Antibody replacements against a glutaredoxin-like protein from Ustilaginales

The antibody Fv studied here covers a patch of this glutaredoxin-like protein made of a helix, the loop and strand that follow it, and part of the N-terminal region. All structures and binding effects below are computed predictions, not experimental measurements.

Target sequence: MRLTQSLLNAVRSASKPAQLMLYTGTDCQLCDVMKIEIQKVALTHPIQLSTYNIRDDSLPDVQHWRRRYQYDIPVLHLDGNGRF

Starting Fv: VH: EVKLHQSGAELVNPGASVKISCKAPGYGLSSYLIEWVKQRPGHGLEWIGEIWAGFELINYNEKFKDKATFTADTSSNTAYMQLSSLTSDDSAVYYCAKLAYMYWGQGTTVTVSS VL: DIELTQSPSSMYASLGERVTITCKASQDISNYVNWFQQKPGKSPKTLIYHTSKLKDGVPSRFSGSGSGQDYSLIISSLEFEDMGIYYCLQAKKRPLTFGGGTKLELK

Predicted starting complex, target first:
Amino acid sequence: MRLTQSLLNAVRSASKPAQLMLYTGTDCQLCDVMKIEIQKVALTHPIQLSTYNIRDDSLPDVQHWRRRYQYDIPVLHLDGNGRF
Amino acid sequence: EVKLHQSGAELVNPGASVKISCKAPGYGLSSYLIEWVKQRPGHGLEWIGEIWAGFELINYNEKFKDKATFTADTSSNTAYMQLSSLTSDDSAVYYCAKLAYMYWGQGTTVTVSS
Amino acid sequence: DIELTQSPSSMYASLGERVTITCKASQDISNYVNWFQQKPGKSPKTLIYHTSKLKDGVPSRFSGSGSGQDYSLIISSLEFEDMGIYYCLQAKKRPLTFGGGTKLELK
């Protein structure tokens, strides 16, 4: 898969656990595909993952991230930078 | 170095259950995939399955789906594996591992008495 | 299930010798391979991840290579501390499977 290979390429230069943030939402089929691709890479590369559900109204600052990403999820940041 | 600490050795009767704990110091059990592995003398290593609490993801090896149950307590950063209906074939060392097997627990020996 | 066949199952080798341990998969595993070393009474220790990546702190005499179905762990110059059992793992397809192990002993 193009997405899996892109993620593999990005984490190859990391000497520490790669730090990923996945911006996701409830009932997001493309987010489920992204989760599967992350799981494939995580089997052989050290990854530490946080998730942010932009459709969870209980989260602080959720309106900011929903406004920013609601038409773009899933969005993945590596080490606080970049999107895939 | 982040180490996984497993609960101590268990001596149990056939037909019983046992619950093995796997604790990472500090924060973040939800942020990584935890693997569970069985090792019997002469049988090498067998993958039991995995849990990723942050994704609400659990996968079992079909061989172990009626034997093992994974849970996690994110408030205590502890993953658990319960083994049920124990037989002598379940006597083994059980490991947890994280971050693509970069870190392993010290192992928990389970001995099922006759 | 993807079967991994390790060769040899055991071997004796001398200090300074080049050692090669192979892992053959029953189907393509696309470089999703890790290598571990296990000492008696100890947990496995990761040496190589994703075919050829050396874990930090592992001596540079260890290397890994391969593609498709055929993978190798290489110790360029054997040292006394390298004795133990070596395992490969495939992580291409669930269930994840390990090779049967290679016991490495000093002559």
């Amino acid at each position: 898969m193009r997405l899996t290979q892109s993620l593999l390429n990005a984490v190859r230069s990391a000497s520490k656990p790669a730090q990923l943030m996945l911006y996701t939402g409830t009932d997001c089929q493309l987010c489920d595909v992204m989760k599967i691709e992350i799981q494939k890479v995580a089997l052989t590369h050290p990854i530490q993952l946080s998730t942010y559900n932009i459709r969870d109204d209980s989260l602080p600052d959720v309106q900011h991230w929903r406004r920013r990403y609601q038409y773009d999820i899933p969005v993945l940041h590596l080490d606080g930078n970049g999107r895939f | 170095e982040v180490k996984l600490h497993q609960s101590g050795a268990e001596l149990v009767n056939p037909g019983a259950s046992v619950k093995i704990s796997c604790k990472a110091p500090g924060y973040g059990l939800s942020s990584y995939l935890i693997e569970w592995v069985k090792q019997r003398p002469g049988h090498g290593l067998e993958w039991i399955g995995e849990i990723w609490a942050g994704f609400e993801l659990i996968n079992y090896n079909e061989k172990f789906k009626d034997k093992a149950t994974f849970t996690a307590d994110t408030s205590s950063n502890t993953a658990y594996m319960q083994l049920s209906s124990l037989t002598s074939d379940d006597s083994a060392v059980y490991y947890c591992a994280k971050l693509a097997y970069m870190y392993w627990g010290q192992g928990t020996t389970v001995t099922v008495s006759s | 299930d993807i079967e991994l066949t390790q060769s040899p199952s055991s071997m004796y080798a001398s200090l300074g010798e080049r050692v090669t341990i192979t892992c053959k998969a029953s189907q393509d595993i696309s470089n999703y391979v890790n290598w571990f070393q296990q000492k008696p009474g100890k947990s496995p220790k990761t040496l190589i991840y994703h075919t050829s990546k050396l874990k930090d702190g592992v001596p540079s005499r260890f290397s890994g290579s391969g593609s498709g179905q055929d993978y190798s762990l290489i110790i360029s110059s054997l040292e006394f501390e390298d004795m133990g059992i070596y395992y490969c793992l495939q992580a291409k397809k669930r269930p994840l499977t390990f090779g049967g192990g290679t016991k490495l002993e000093l002559k």

HC and LC mark heavy- and light-chain residues, numbered sequentially along each chain; unprefixed residues belong to the target. Each design is compared with the parent sequence, the best one so far.

1. LC N34, in CDR-L1, only grazes L43 and T44. What is the predicted binding outcome of LC N34H? Binding improves, and the replacement is kept. The histidine hydrogen-bonds to the L43 backbone and packs against T44, probably because it reaches farther than asparagine while staying polar. LC Y49 also gains a hydrogen bond to K16.

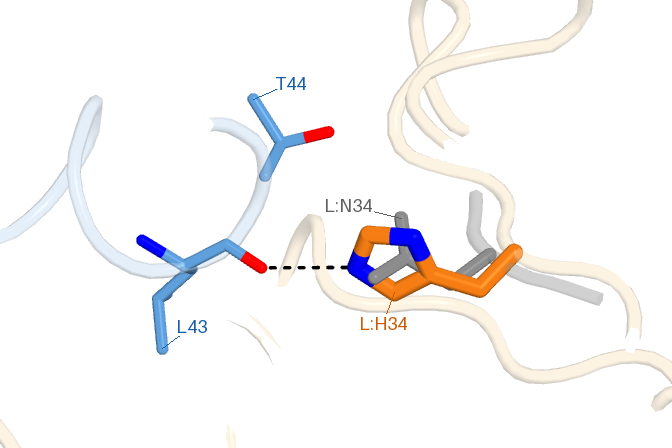
LC N34H beside L43 and T44, with the old side chain gray, the new one orange and target residues blue. In every panel, a dashed line is a polar contact in that particular model; the text counts only contacts that most of the models share.

2. HC Y32, in CDR-H1, makes scant contact with I47. Is HC Y32N worth pursuing for binding? No, it is predicted to bind far worse, with no reliable placement on the target. So faint a contact does not explain this; the ring may support its own loop.

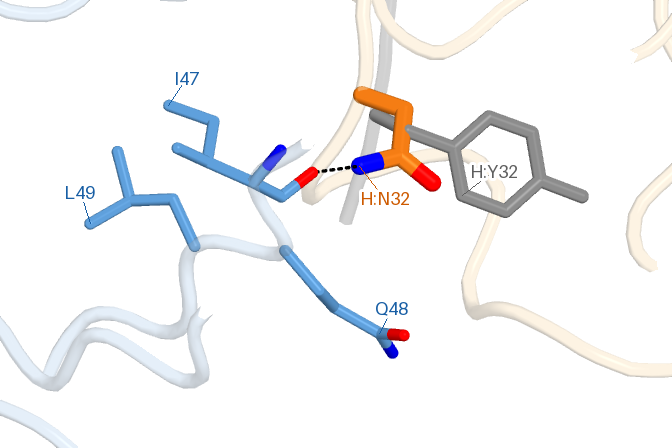
HC Y32N with I47, Q48 and L49.

3. HC L33, in CDR-H1, now just brushes L43, while LC K53, in CDR-L2, lies against the similarly charged R12. What happens to predicted binding with HC L33F + LC K53Y? It goes up, and both replacements enter the parent sequence. The phenylalanine packs on A42 and L43, and the tyrosine rests against R12. Fuller hydrophobic packing and relief of charge repulsion are both plausible, but their shares cannot be separated.

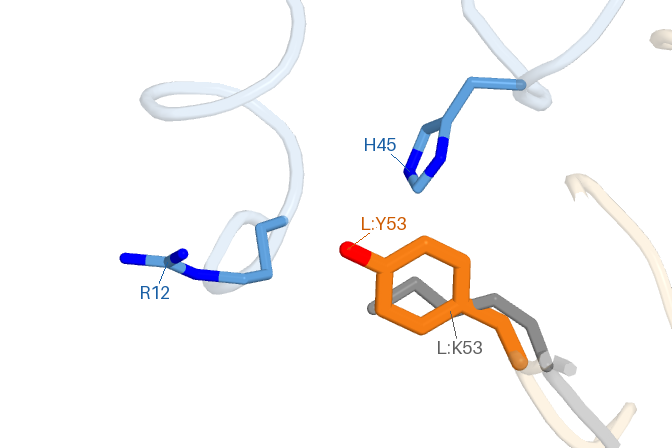
LC K53Y with R12 and H45.

4. LC Y53 packs against R12. In the model, does LC Y53W tighten or loosen the complex? Neither; it is about the same, so tyrosine stays. Tryptophan keeps the R12 contact and also reaches H45, which suggests that the smaller ring already supplies the useful packing.

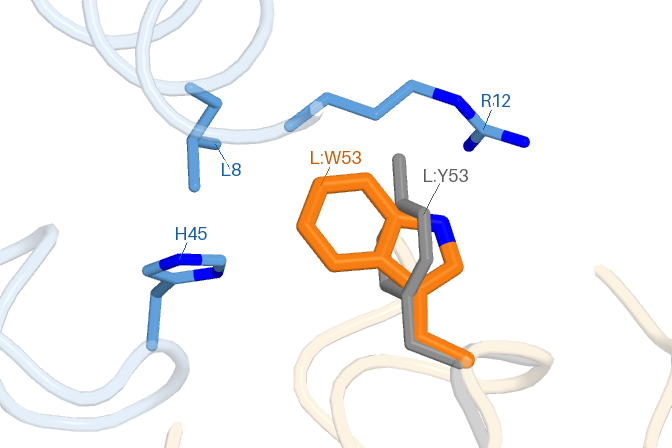
LC Y53W with L8, R12 and H45.

5. LC A91, in CDR-L3, sits against L43. How would you characterise the predicted outcome of LC A91T? Binding is severely impaired, and the model finds no trustworthy arrangement of the complex. Threonine's branched, partly polar side chain may not fit where a methyl group meets the leucine.

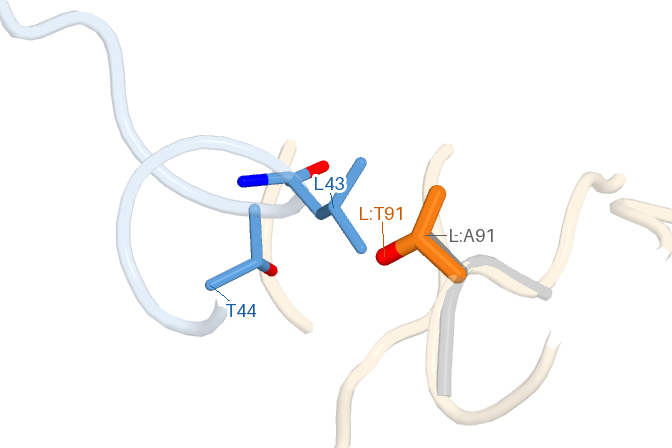
LC A91T laid onto the parent's pose, with L43 and T44.

6. HC A100, in CDR-H3, touches T44 and H45, and LC Y53 touches R12. Is HC A100S + LC Y53K worth pursuing? No, predicted binding is much worse, and the pose becomes uncertain. Serine may bury an unpartnered hydroxyl, and lysine puts a positive charge back where R12 could repel it. Either or both could be responsible.

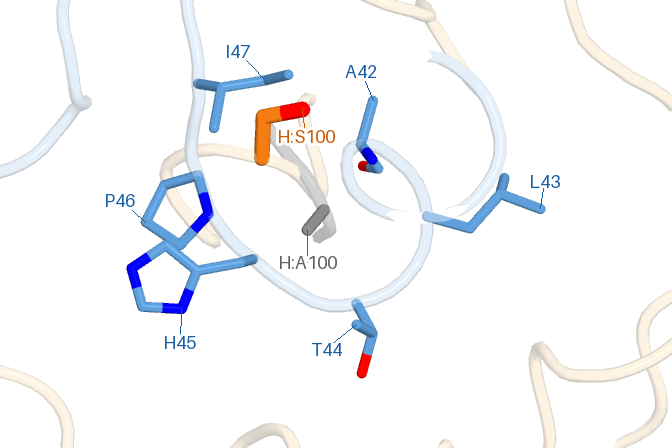
HC A100S laid onto the parent's pose, with the stretch from A42 to I47.

7. HC S31, in CDR-H1, packs on Q48 and L49 and hydrogen-bonds to the L49 backbone through both its backbone and its side chain. What happens to binding with HC S31T? It is predicted to rise, and threonine is carried forward. The packing and backbone pairing persist, while the side-chain bond shifts to Q48. The added methyl may orient the hydroxyl favorably along this strand. HC F55 also picks up T51, and LC Y32 picks up L8.

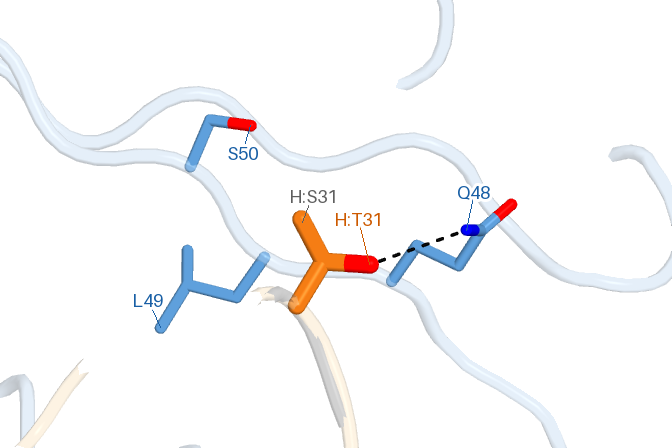
HC S31T with Q48, L49 and S50.

8. The framework residue LC Y49 hydrogen-bonds to K16 and packs on H45 and P46. Does LC Y49F tighten or loosen the modelled complex? It loosens it. The ring keeps its packing and adds A14, but cannot bond to K16. The salt bridge from LC D56 to K16 and the hydrogen bond from LC Y53 to R12 also disappear, so the hydroxyl seems to organize a polar network.

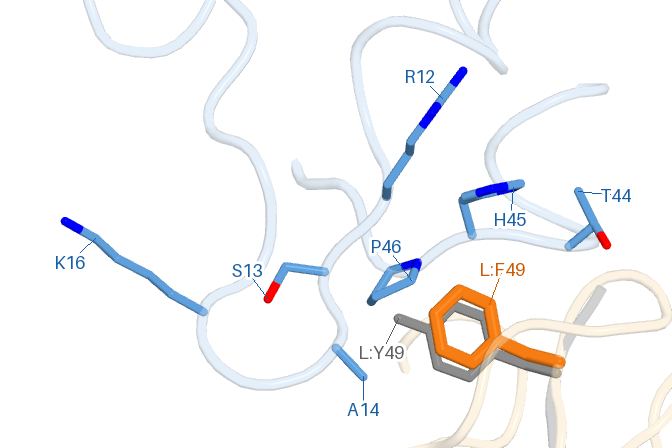
LC Y49F with nearby residues including A14, K16, H45 and P46.

9. In the current parent sequence, HC Y32 packs on Q48. What is the predicted outcome of HC Y32N in this setting? Binding is impaired. Asparagine makes a hydrogen bond to the I47 backbone, but this apparently cannot make up for losing the ring.

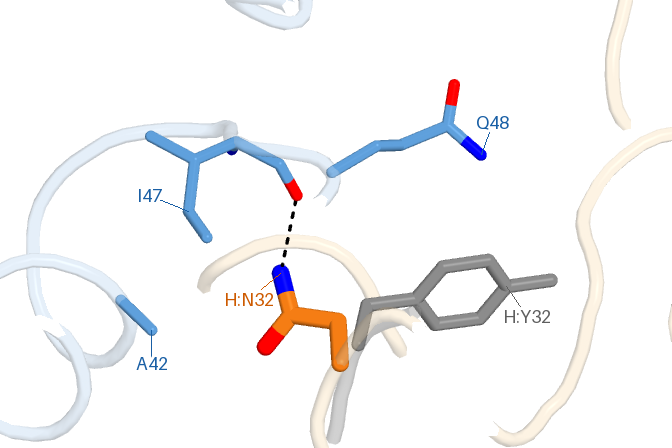
HC Y32N with A42, I47 and Q48.

10. HC W52, in CDR-H2, spans Q39, A42 and L49. Is HC W52F worth pursuing for binding? No, it is expected to bind worse. Phenylalanine retains only L49, and is probably too small to bridge the helix and the strand.

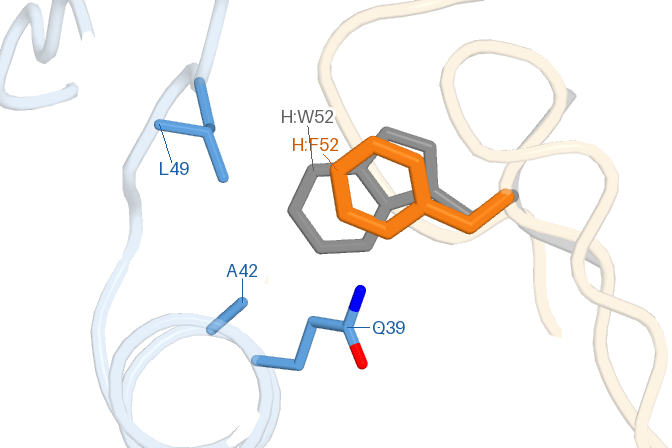
HC W52F with Q39, A42 and L49.

11. HC L99, in CDR-H3, lies against P17 and P46. What happens to predicted binding with HC L99Q? It stays about level, and leucine is retained. Glutamine touches both prolines and hydrogen-bonds to the I47 backbone, but HC T31 loses its bond to Q48. The gains and losses may cancel.

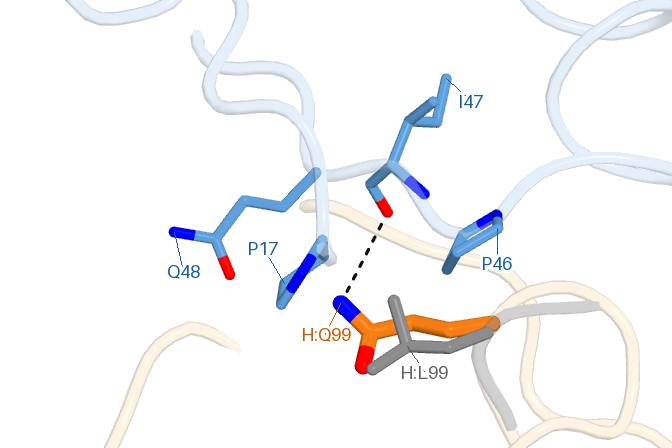
HC L99Q with P17, P46, I47 and Q48.

12. HC E50, in CDR-H2, hardly reaches L43. Does HC E50W tighten or loosen the modelled complex? It loosens it greatly. Tryptophan only skims Q39 and L43, while HC Y32 loses Q48 and HC F55 loses Q39. The bulky ring may displace its neighbors without packing usefully itself.

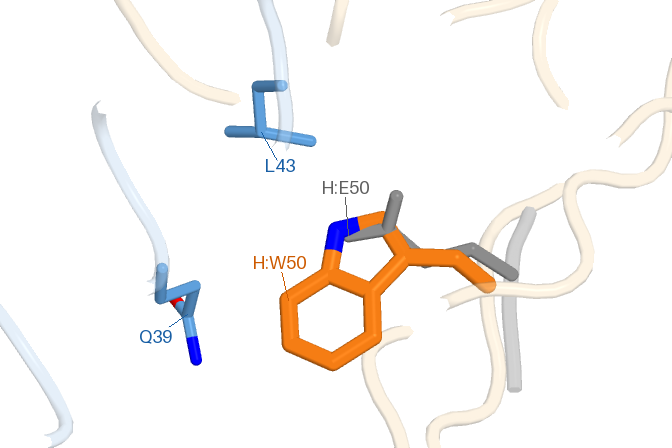
HC E50W with Q39 and L43.

13. LC H34 bonds to the L43 backbone and packs on T44. How would you characterise the predicted outcome of LC H34N? Binding is impaired. Asparagine still touches T44 but loses the backbone bond, and the bond from LC Y49 to K16 goes too. This mirrors design 1 and supports the idea that histidine's reach matters.

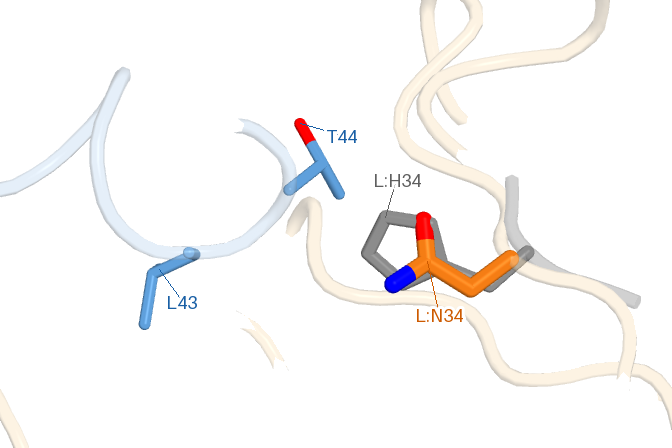
LC H34N with L43 and T44.

14. HC Y32 rests against Q48. Is HC Y32G worth pursuing for binding? No, it is predicted to bind far worse, and no dependable pose emerges. Glycine removes the side chain and adds flexibility. As with asparagine, the result fits a role for the ring in shaping CDR-H1.

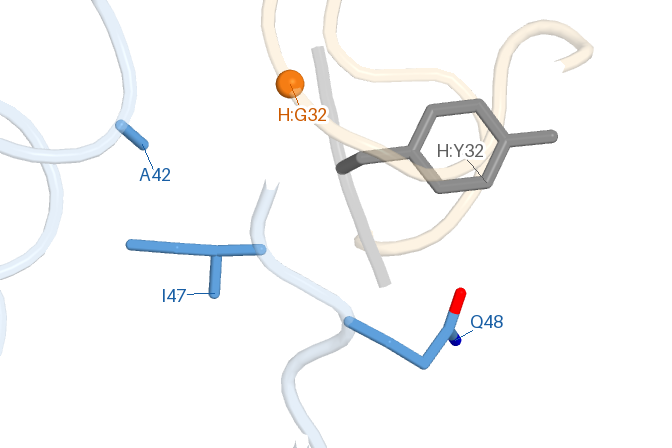
HC Y32G with A42, I47 and Q48.

15. LC Y49 engages K16, H45 and P46, whereas LC S52, in CDR-L2, has no lasting target contact. What happens to predicted binding with LC Y49F + LC S52D? It goes down. Phenylalanine packs on A14, H45 and P46, but K16 again loses both its hydrogen bond and its salt bridge. The aspartate finds no steady partner. Given design 8, the missing hydroxyl is the likely cause.

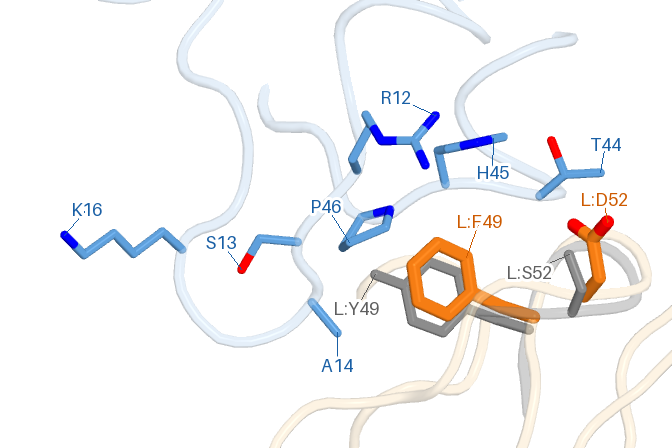
LC Y49F + LC S52D, with nearby residues including A14, K16, H45 and P46.

16. LC H34 contacts T44 and the backbone of L43. In the model, does LC H34L tighten or loosen the complex? It loosens it sharply, leaving the binder without a well-defined position. Leucine offers bulk but no side-chain hydrogen bond, so it may leave the target's backbone without a polar partner.

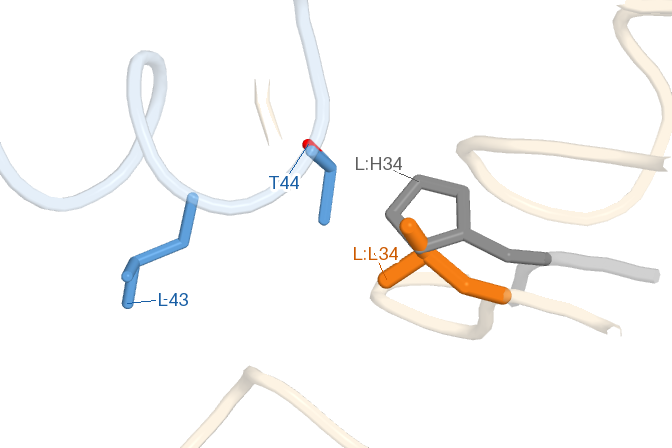
LC H34L with L43 and T44.

The best sequence overall is design 7, which carries HC S31T + HC L33F + LC N34H + LC K53Y. It is predicted to bind far better than the starting Fv, and its interface is modelled with confidence.

Final Fv: VH: EVKLHQSGAELVNPGASVKISCKAPGYGLSTYFIEWVKQRPGHGLEWIGEIWAGFELINYNEKFKDKATFTADTSSNTAYMQLSSLTSDDSAVYYCAKLAYMYWGQGTTVTVSS VL: DIELTQSPSSMYASLGERVTITCKASQDISNYVHWFQQKPGKSPKTLIYHTSYLKDGVPSRFSGSGSGQDYSLIISSLEFEDMGIYYCLQAKKRPLTFGGGTKLELK

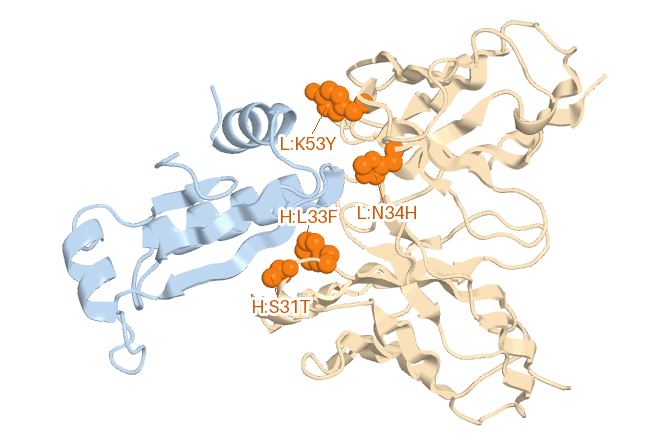
The whole final complex, with the target pale blue, the binder pale orange and side chains that differ from the start as orange spheres.

Around L43, T44 and H45, the predictions favor a close fit: histidine at LC 34 to bond with the backbone, and small alanines at LC 91 and probably HC 100. Across the helix and strand they favor aromatic cover, with tryptophan at HC 52, tyrosine at HC 32 and, less certainly, phenylalanine at HC 33. Threonine at HC 31 suits the strand at Q48 and L49, while HC 99 accepts leucine or glutamine against the prolines.

On the basic side, they favor tyrosine at LC 49, which shares K16 with LC D56, and tyrosine or tryptophan at LC 53 against R12. They argue against shrinking the rings at HC 32 and HC 52, adding bulk at LC 91 or HC 50, removing the hydrogen-bonding groups at LC 34 and LC 49, and probably placing a positive charge beside R12.